# A nanobody against ATP synthase subunit delta, edit by edit

An isoleucine on one of the target's helices lay where the nanobody's CDR1 and CDR3 loops came together. It belonged to a hydrophobic patch, bordered by glutamates, on ATP synthase subunit delta from Bacteroidota. Every structure and binding outcome described here was predicted by computer, and none was measured.

Target sequence: MNESKISVRYSKALFQSALEKNILGRIDEDMIIISEICSTPEMKEILASPILVPSKKSEILNAIFGSSLHKLSIAMIELVVRNGREKYLSSIARVFHHETKKHEGITESVLTSAVKVSPEISKQVADLISSIFKTRVDLKENIDENIIGGFILRVEDNYIDASVRTKLARIRKELTANTFRPLF

Starting nanobody: EVQLVESGGGVVQPGGSLRLSCAASGFTSSFLFMYWYRQAAGIERELIAYILPKGNTKYVDSVKGRFTISRDNSENTMYLQMNSLRAEDTGLYYCARLTLKPGGGPGDYTVNDHWGQGTLVTVSS

Here is the predicted structure of the unmutated complex.
């Protein structure tokens, strides 16, 4: 996808600079902030606006981020706006975060269930994800009494890598058949 | 009129706990950030914690693990739970809110910050 390629290009350039300067962790913290803020309805409207001039978009972004982010992150934002790519800011940040976790060998996961699962089930889910992704796993658990189908498992939250989608389908199938079968 | 009012400050011994509140009124726009700052005597204000629109929180290293920022469901009140207090936590604690105010046309917004008056926290034996 063109959007995916644009976001990957900016993210990789920023990632390489952050590695060279030995500040990957700080820039990743900044990308989490950018992703959250730029996903709000008001920011989406601003960033997608065809009538707001680039200098106004830069003014708004600097007012929001200028005192809280590292100068490298600010420079990336300015470059993205200058090149007319500001509507991709949230995606750029998400790709960066994904690459950071991949570099650290960590797979992020969220298990949502109608009731709290036992520690044994939680460990089984984490072990299954770890074995399929070949990484350490950061498993967060949510409870939502209204879910349909017994559970929702989200492993990394984007479609950047088709192999992630395939692995996720396999994990969901195994969990339904083996771990959560009694809950259906 | 928009207003932020802090409360819950006081005197506490080292190792003790306090819970600060920040009551907001008159706000009609969504927030971008909600902050806690502190100011010790003779020092510039320092950011110590903030909460993002989706609920993610960030802390400076000096308070991480000891302080917790939260908000109520209406987002009218923000809290700072302060545990394991130390003498260096003494200061005036401010809440602040960064918002987008709509302008005259589509996508036209102004970034505004708002500050409370502060509540004093004293940690002494």
């Amino acid at each position: 996808m063109n959007e995916s390629k644009i976001s990957v290009r900016y993210s990789k350039a920023l990632f390489q600079s952050a590695l060279e300067k030995n500040i990957l962790g700080r820039i990743d913290e900044d990308m989490i902030i950018i992703s959250e803020i730029c996903s709000t309805p008001e920011m989406k409207e601003i960033l997608a606006s065809p009538i707001l001039v680039p200098s106004k978009k830069s003014e708004i972004l600097n007012a929001i981020f200028g005192s809280s982010l590292h100068k490298l992150s600010i420079a990336m934002i300015e470059l993205v706006v200058r090149n007319g790519r500001e509507k991709y800011l949230s995606s750029i940040a998400r790709v960066f975060h994904h690459e950071t976790k991949k570099h650290e060998g960590i797979t992020e996961s969220v298990l949502t269930s109608a009731v709290k699962v036992s520690p044994e089930i939680s460990k089984q889910v984490a072990d299954l994800i770890s074995s399929i992704f070949k990484t350490r796993v950061d498993l967060k658990e949510n409870i939502d009494e209204n879910i349909i189908g017994g559970f929702i498992l989200r492993v990394e939250d984007n479609y950047i890598d088709a192999s992630v989608r395939t692995k996720l389908a396999r994990i969901r199938k195994e969990l339904t058949a083996n771990t959560f079968r009694p809950l259906f | 009129e928009v207003q932020l009012v802090e409360s819950g400050g006081g005197v506490v011994q080292p190792g003790g706990s306090l819970r600060l509140s920040c009551a907001a009124s008159g706000f009609t726009s969504s927030f971008l950030f909600m902050y806690w700052y502190r100011q010790a005597a003779g020092i510039e204000r320092e950011l110590i914690a903030y909460i993002l629109p989706k609920g993610n929180t960030k802390y400076v290293d000096s308070v991480k693990g000891r302080f917790t920022i939260s908000r109520d469901n209406s987002e009218n009140t923000m809290y700072l739970q302060m545990n394991s207090l130390r003498a260096e936590d003494t200061g005036l604690y401010y809440c602040a809110r960064l918002t987008l105010k709509p302008g005259g046309g589509p996508g036209d917004y102004t970034v505004n910050d708002h500050w409370g008056q502060g509540t004093l926290v004293t940690v002494s034996s």

Residues are numbered sequentially along each chain, without an antibody numbering scheme. That isoleucine was the target's I64, initially touched by binder L32, L98 and V111. CDR2 lay against target I33, E36 and I37, while CDR3 also covered the stretch from E42 to I46. Each mutant was made from, and compared with, the best design so far, called the reference.

## CDR2 and the aromatic contacts

The edit L to A at position 52, in CDR2, was predicted to make a tighter binder. The leucine had rested against target I33, E36 and I37, whereas alanine only grazed I33 and E36. Meanwhile, binder F33 gained contact with target I64 and F65, and binder Y50 with target S68. The smaller side chain may have let these rings settle closer. This mutant became the reference.

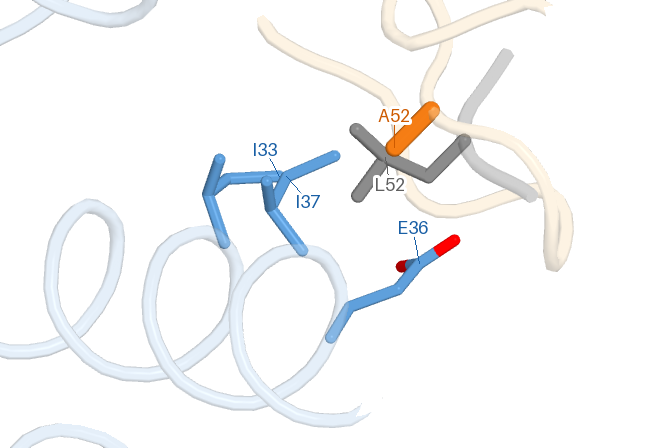
L to A at position 52, with the old side chain in gray, the new one in orange, and target I33, E36 and I37 in blue. In every panel, a dashed line is a polar contact in that particular model; the text follows the consensus of the predictions, so the two can differ.

With Y to N at position 109, in CDR3, predicted affinity went sharply down. The tyrosine had lain along target E42, E45 and I46 and hydrogen-bonded to E45. The mutant could not be placed reliably on the target. Asparagine can form hydrogen bonds too, but it probably lacked the reach and broad surface of the ring.

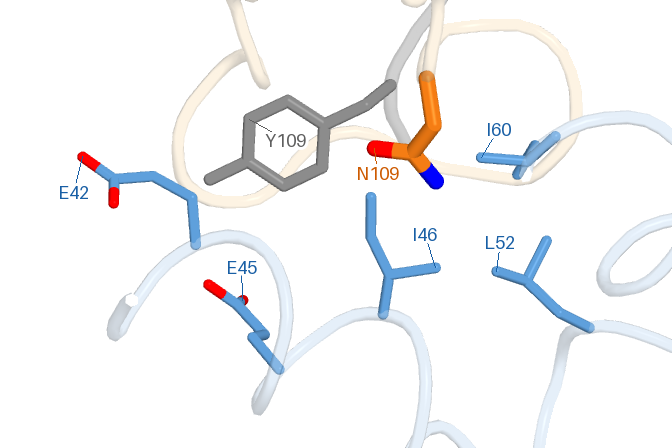
Y to N at position 109, near target E42, E45, I46, L52 and I60.

F to R at position 33, in CDR1, appeared highly detrimental to modelled binding. The phenylalanine had nestled among target I33, I37, I64 and F65, and with arginine no dependable complex emerged. Burying a charge among such greasy side chains costs it its surrounding water and offers no partner in return, which is a plausible cause.

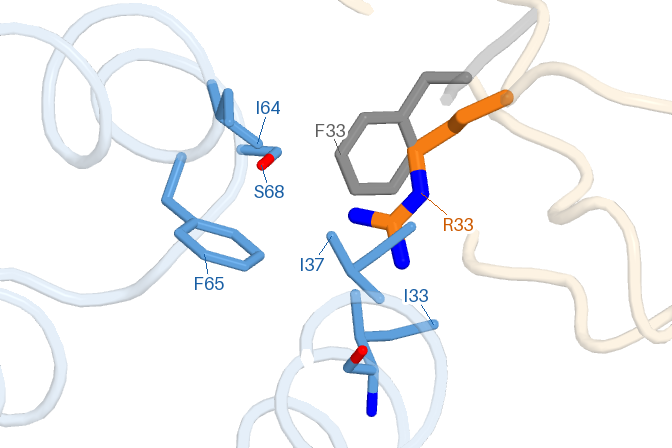
F to R at position 33, overlaid on the reference pose beside target I33, I37, I64 and F65.

N to G at position 56, in CDR2, weakened predicted binding. The asparagine had hydrogen-bonded to target E36, which glycine hardly reached, and binder K58 also lost contact with target R26. Removing the side chain likely cost a useful polar bond and may have loosened the loop.

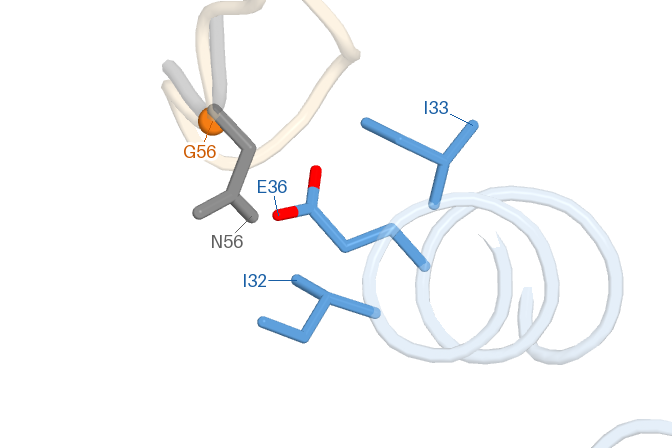
N to G at position 56, with target I32, I33 and E36.

## The hydrophobic patch beneath CDR1 and CDR3

V to I at position 111, in CDR3, made the nanobody bind worse in the prediction. Valine had touched target A63 and I64, while isoleucine met E59, I60 and A63. Binder F31 gained contact with target E42 and M43, and binder Y35 bonded to the backbone of target I64. However, binder K58 left target R26, binder L100 left E42, and the backbone of binder G107 lost its hydrogen bond to E45. A little extra bulk seemed to force an unfavorable trade across the interface.

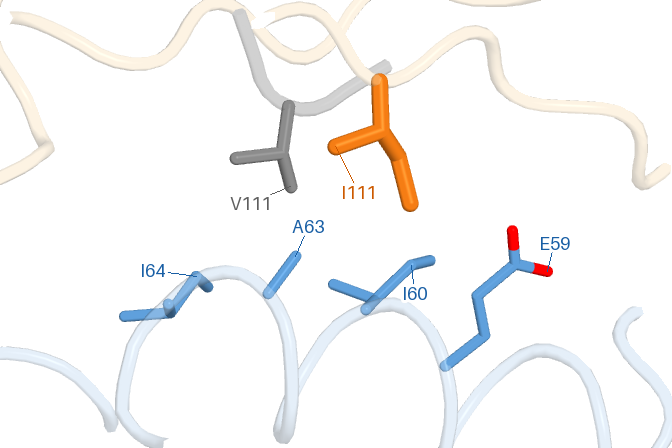
V to I at position 111, with target E59, I60, A63 and I64.

F to W at position 33 was expected to give a looser binder than the reference. Tryptophan kept target I37 and I64 and reached S68, but gave up I33 and F65. Binder P53 also came away from target I37. The larger ring system probably could not sit where phenylalanine had.

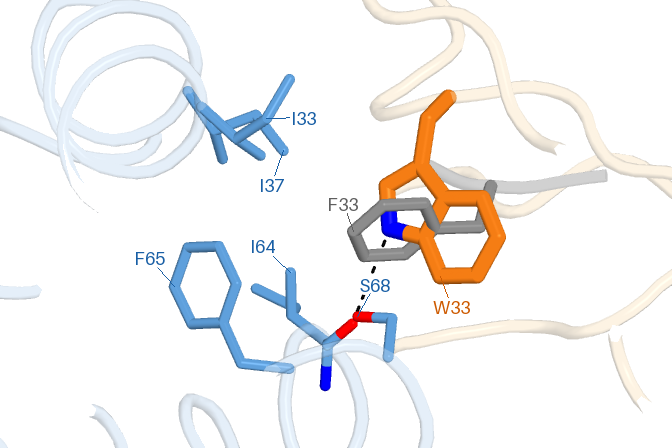
F to W at position 33, among target I33, I37, I64, F65 and S68.

For Y to W at position 109, computed affinity fell. Tryptophan still covered target E42, E45 and I46, but the hydrogen bonds to E45 from the tyrosine and from the backbone of binder G107 were gone. The loss was milder than with asparagine, suggesting that an aromatic ring did part of the job and tyrosine's particular shape and hydroxyl did the rest.

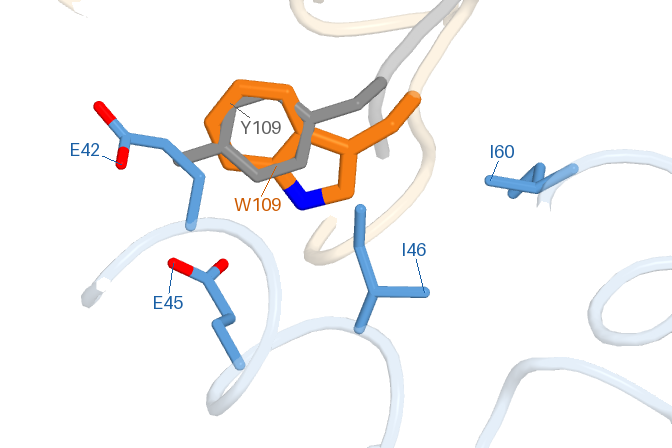
Y to W at position 109, beside target E42, E45, I46 and I60.

L to K at position 100, in CDR3, looked severely damaging to predicted binding. Leucine had fitted against target E42, M43 and I46, and the mutant had no trustworthy bound arrangement. A lysine near a glutamate can look attractive on paper, but this position also faced methionine and isoleucine, which probably called for a nonpolar partner. The reference still carried only the alanine at position 52.

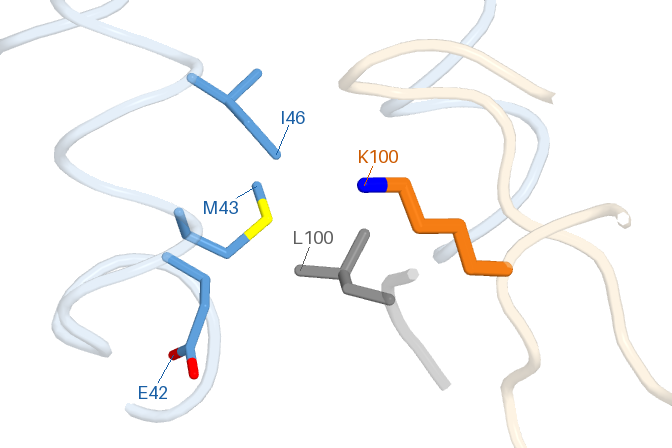
L to K at position 100, overlaid on the reference pose with target E42, M43 and I46.

## The loops around target E36 and I37

Y to L at position 35, in CDR1, together with N to S at position 56, strengthened predicted binding. The tyrosine had only brushed target I64 and S67, and leucine made no lasting contact. Serine kept the hydrogen bond to target E36 that glycine had lost, although binder K58 again parted from target R26. These contacts did not explain the gain, and neither edit could be credited alone. Both were carried into the new reference.

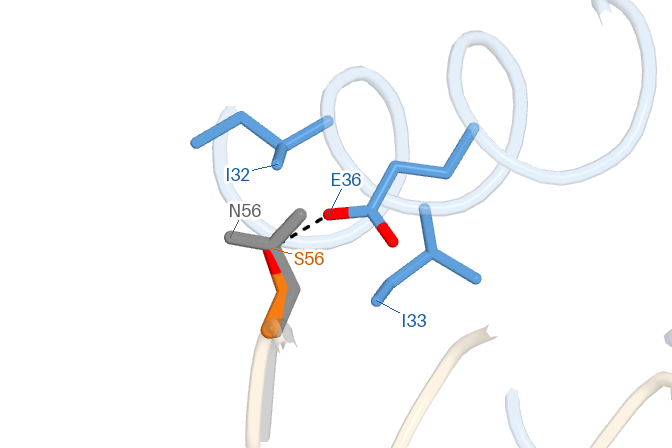
N to S at position 56, with target I32, I33 and E36.

F to Y at position 33, paired with S to G at position 56, made the modelled nanobody bind far worse. The reference had set F33 into the hydrophobic patch and bonded S56 to target E36, but the mutant found no convincing position. Glycine at 56 had already been unfavorable, and tyrosine may have added the cost of burying a hydroxyl. Their shares could not be separated.

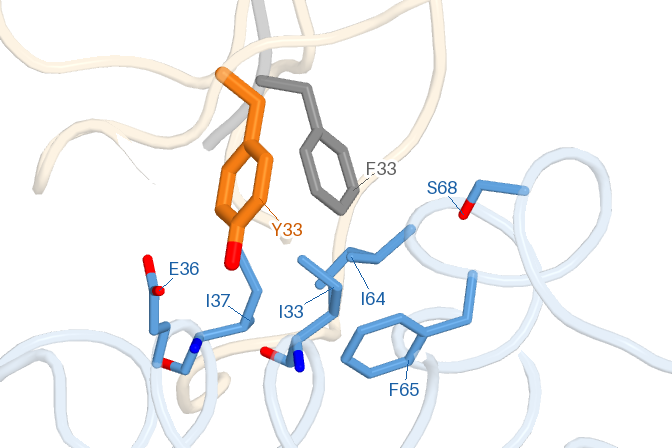
F to Y at position 33, overlaid on the reference pose near target I33, E36, I37, I64 and F65.

P to V at position 53, in CDR2, and V to G at position 111 were predicted to yield a much looser binder. Proline's packing against target I37 and T40 gave way to backbone hydrogen bonds from binder V53 and G55 to target E36. Glycine at 111 retained none of valine's contact with target A63 and I64. Binder K58 also lost target E29, binder Y109 lost E42, and binder G107 lost its bond to E45. The new hydrogen bonds apparently could not repay these losses, though either edit might have dominated.

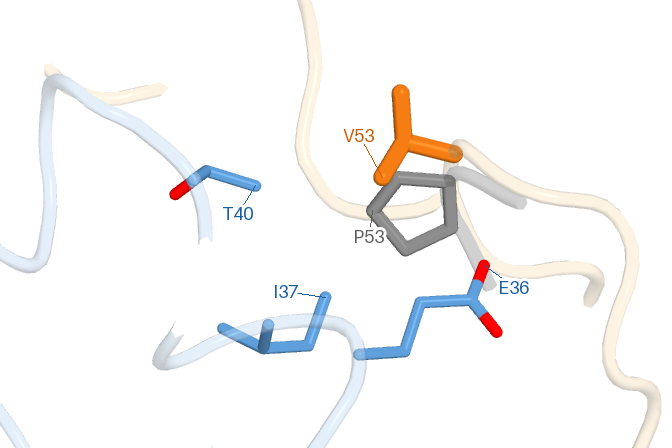
P to V at position 53, beside target E36, I37 and T40.

With L to Y at position 32, in CDR1, and G to R at position 55, in CDR2, predicted affinity dropped. Leucine had bridged target I37 and I64, and glycine had skimmed E36. Neither replacement held a steady contact, and the nanobody shifted on the target. Binder F31 reached target E42, but binder F33 lost target I33 and F65, and binder Y50 also lost I33. Poorer coverage of the hydrophobic patch was a likely cause.

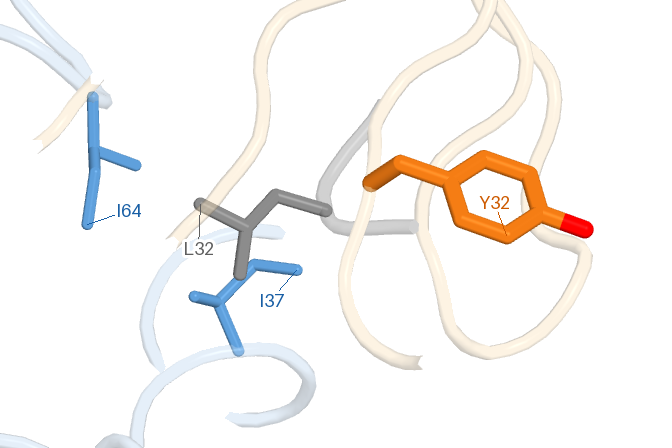
L to Y at position 32, with target I37 and I64.

## CDR1 and its CDR2 neighbors

S to G at position 30 and F to Y at position 33, both in CDR1, appeared very harmful to computed binding. Serine had only lightly touched target E42 in the reference, whereas phenylalanine had been well packed. No reliable complex was obtained. Tyrosine at 33 had now featured in two such mutants, which cast suspicion on its hydroxyl, but it was never tested alone.

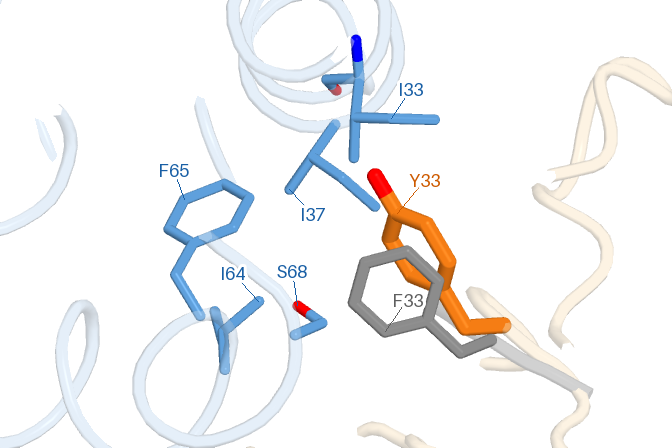
F to Y at position 33, overlaid on the reference pose among target I33, I37, I64, F65 and S68.

A to L at position 52, restoring the starting residue, weakened predicted binding. Alanine had rested on target E36 in this reference. Leucine added contact with target I33, but binder K58 lost its contact with E29. Alanine was thus preferred in two backgrounds, suggesting that leaving room for neighbors mattered more here than touching more of the target.

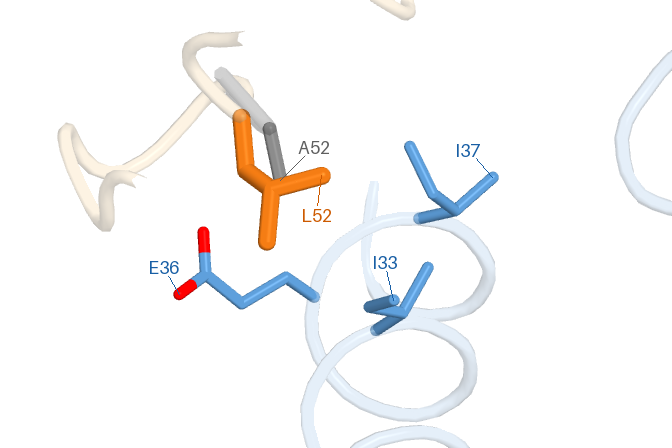
A to L at position 52, with target I33, E36 and I37.

F to R at position 33, now in the reference carrying L35 and S56, again made the nanobody bind far worse in the prediction. Phenylalanine's fit against target I33, I37, I64 and F65 gave way to an uncertain placement of the whole binder. The intervening edits had apparently made a charge no easier to accommodate.

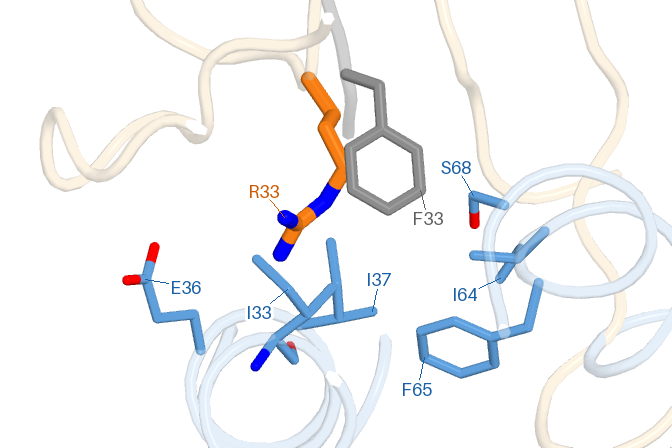
F to R at position 33, overlaid on the reference pose with target I33, E36, I37, I64 and F65.

F to L at position 33 gave a binder predicted to be neither appreciably tighter nor looser. Of the ring's partners, leucine kept only target I37. Binder L32 lost I37, while binder K58 regained target R26. The thinner contacts did not explain the even result, but it suggested that a modestly sized hydrophobic side chain could serve without being aromatic. The reference kept F33.

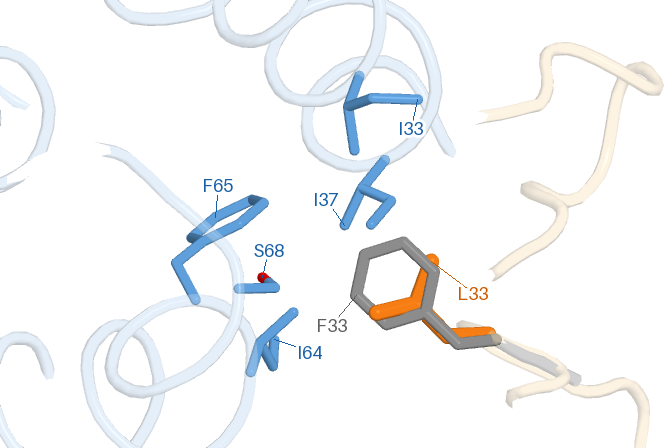
F to L at position 33, among target I33, I37, I64, F65 and S68.

For F to I at position 31, in CDR1, predicted affinity went up. Neither the phenylalanine in the reference nor the isoleucine made steady contact with the target, so the contacts offered no explanation. An effect on the shape of the loop carrying binder L32 and F33 was possible. The edit was kept.

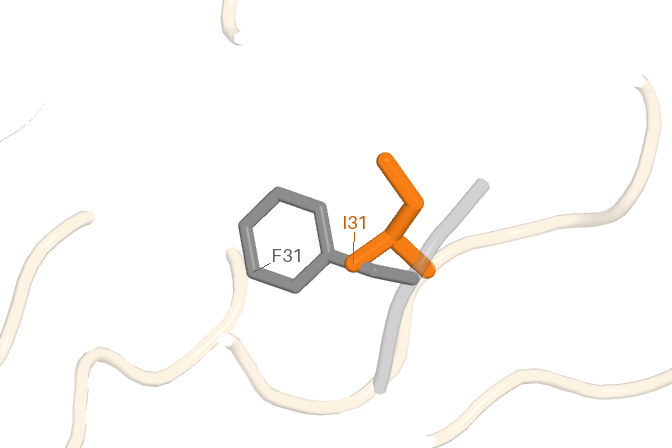
F to I at position 31, with no target residue close enough to be drawn.

## The interface as a whole

That mutant was the best design overall, and its predicted binding was far better than that of the start. It carried F to I at position 31, Y to L at position 35, L to A at position 52 and N to S at position 56.

Final nanobody: EVQLVESGGGVVQPGGSLRLSCAASGFTSSILFMLWYRQAAGIERELIAYIAPKGSTKYVDSVKGRFTISRDNSENTMYLQMNSLRAEDTGLYYCARLTLKPGGGPGDYTVNDHWGQGTLVTVSS

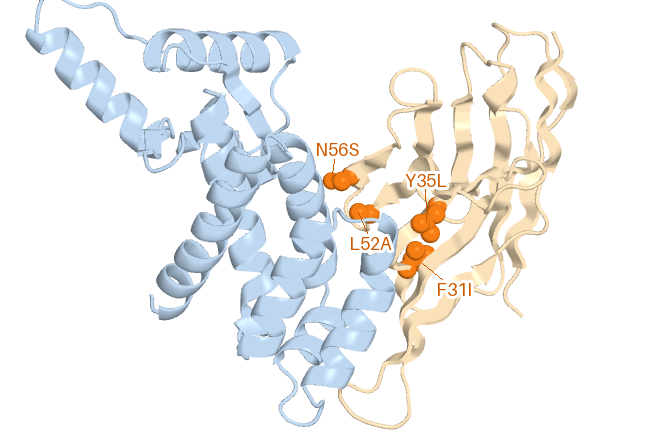
The whole final complex, with the target in pale blue, the binder in pale orange and the side chains that differ from the start as orange spheres.

The predictions favored a binder that covered the target's I33, I37, I64 and F65 with well-fitted nonpolar side chains. Binder position 33 suited phenylalanine or leucine, supported by L32, L98 and a compact valine at 111. Against the target's E42 to I46 stretch, they favored leucine at binder position 100 and tyrosine at 109, with the tyrosine and the G107 backbone hydrogen-bonding to target E45.

In CDR2, the preferred design had a small residue at 52, proline at 53 and a short hydrogen-bonding side chain at 56 facing target E36. Its K58 and framework K64 formed salt bridges with target E29. Isoleucine at binder position 31 was favored without any steady contact.

The predictions argued against positive charge at binder positions 33 and 100, extra bulk at 33, 52 and 111, and removal of the hydrogen bonds to target E36 and E45. Tyrosine at 32 or 33, valine at 53, arginine at 55 and glycine at 111 also warranted caution, although each was seen only alongside another edit.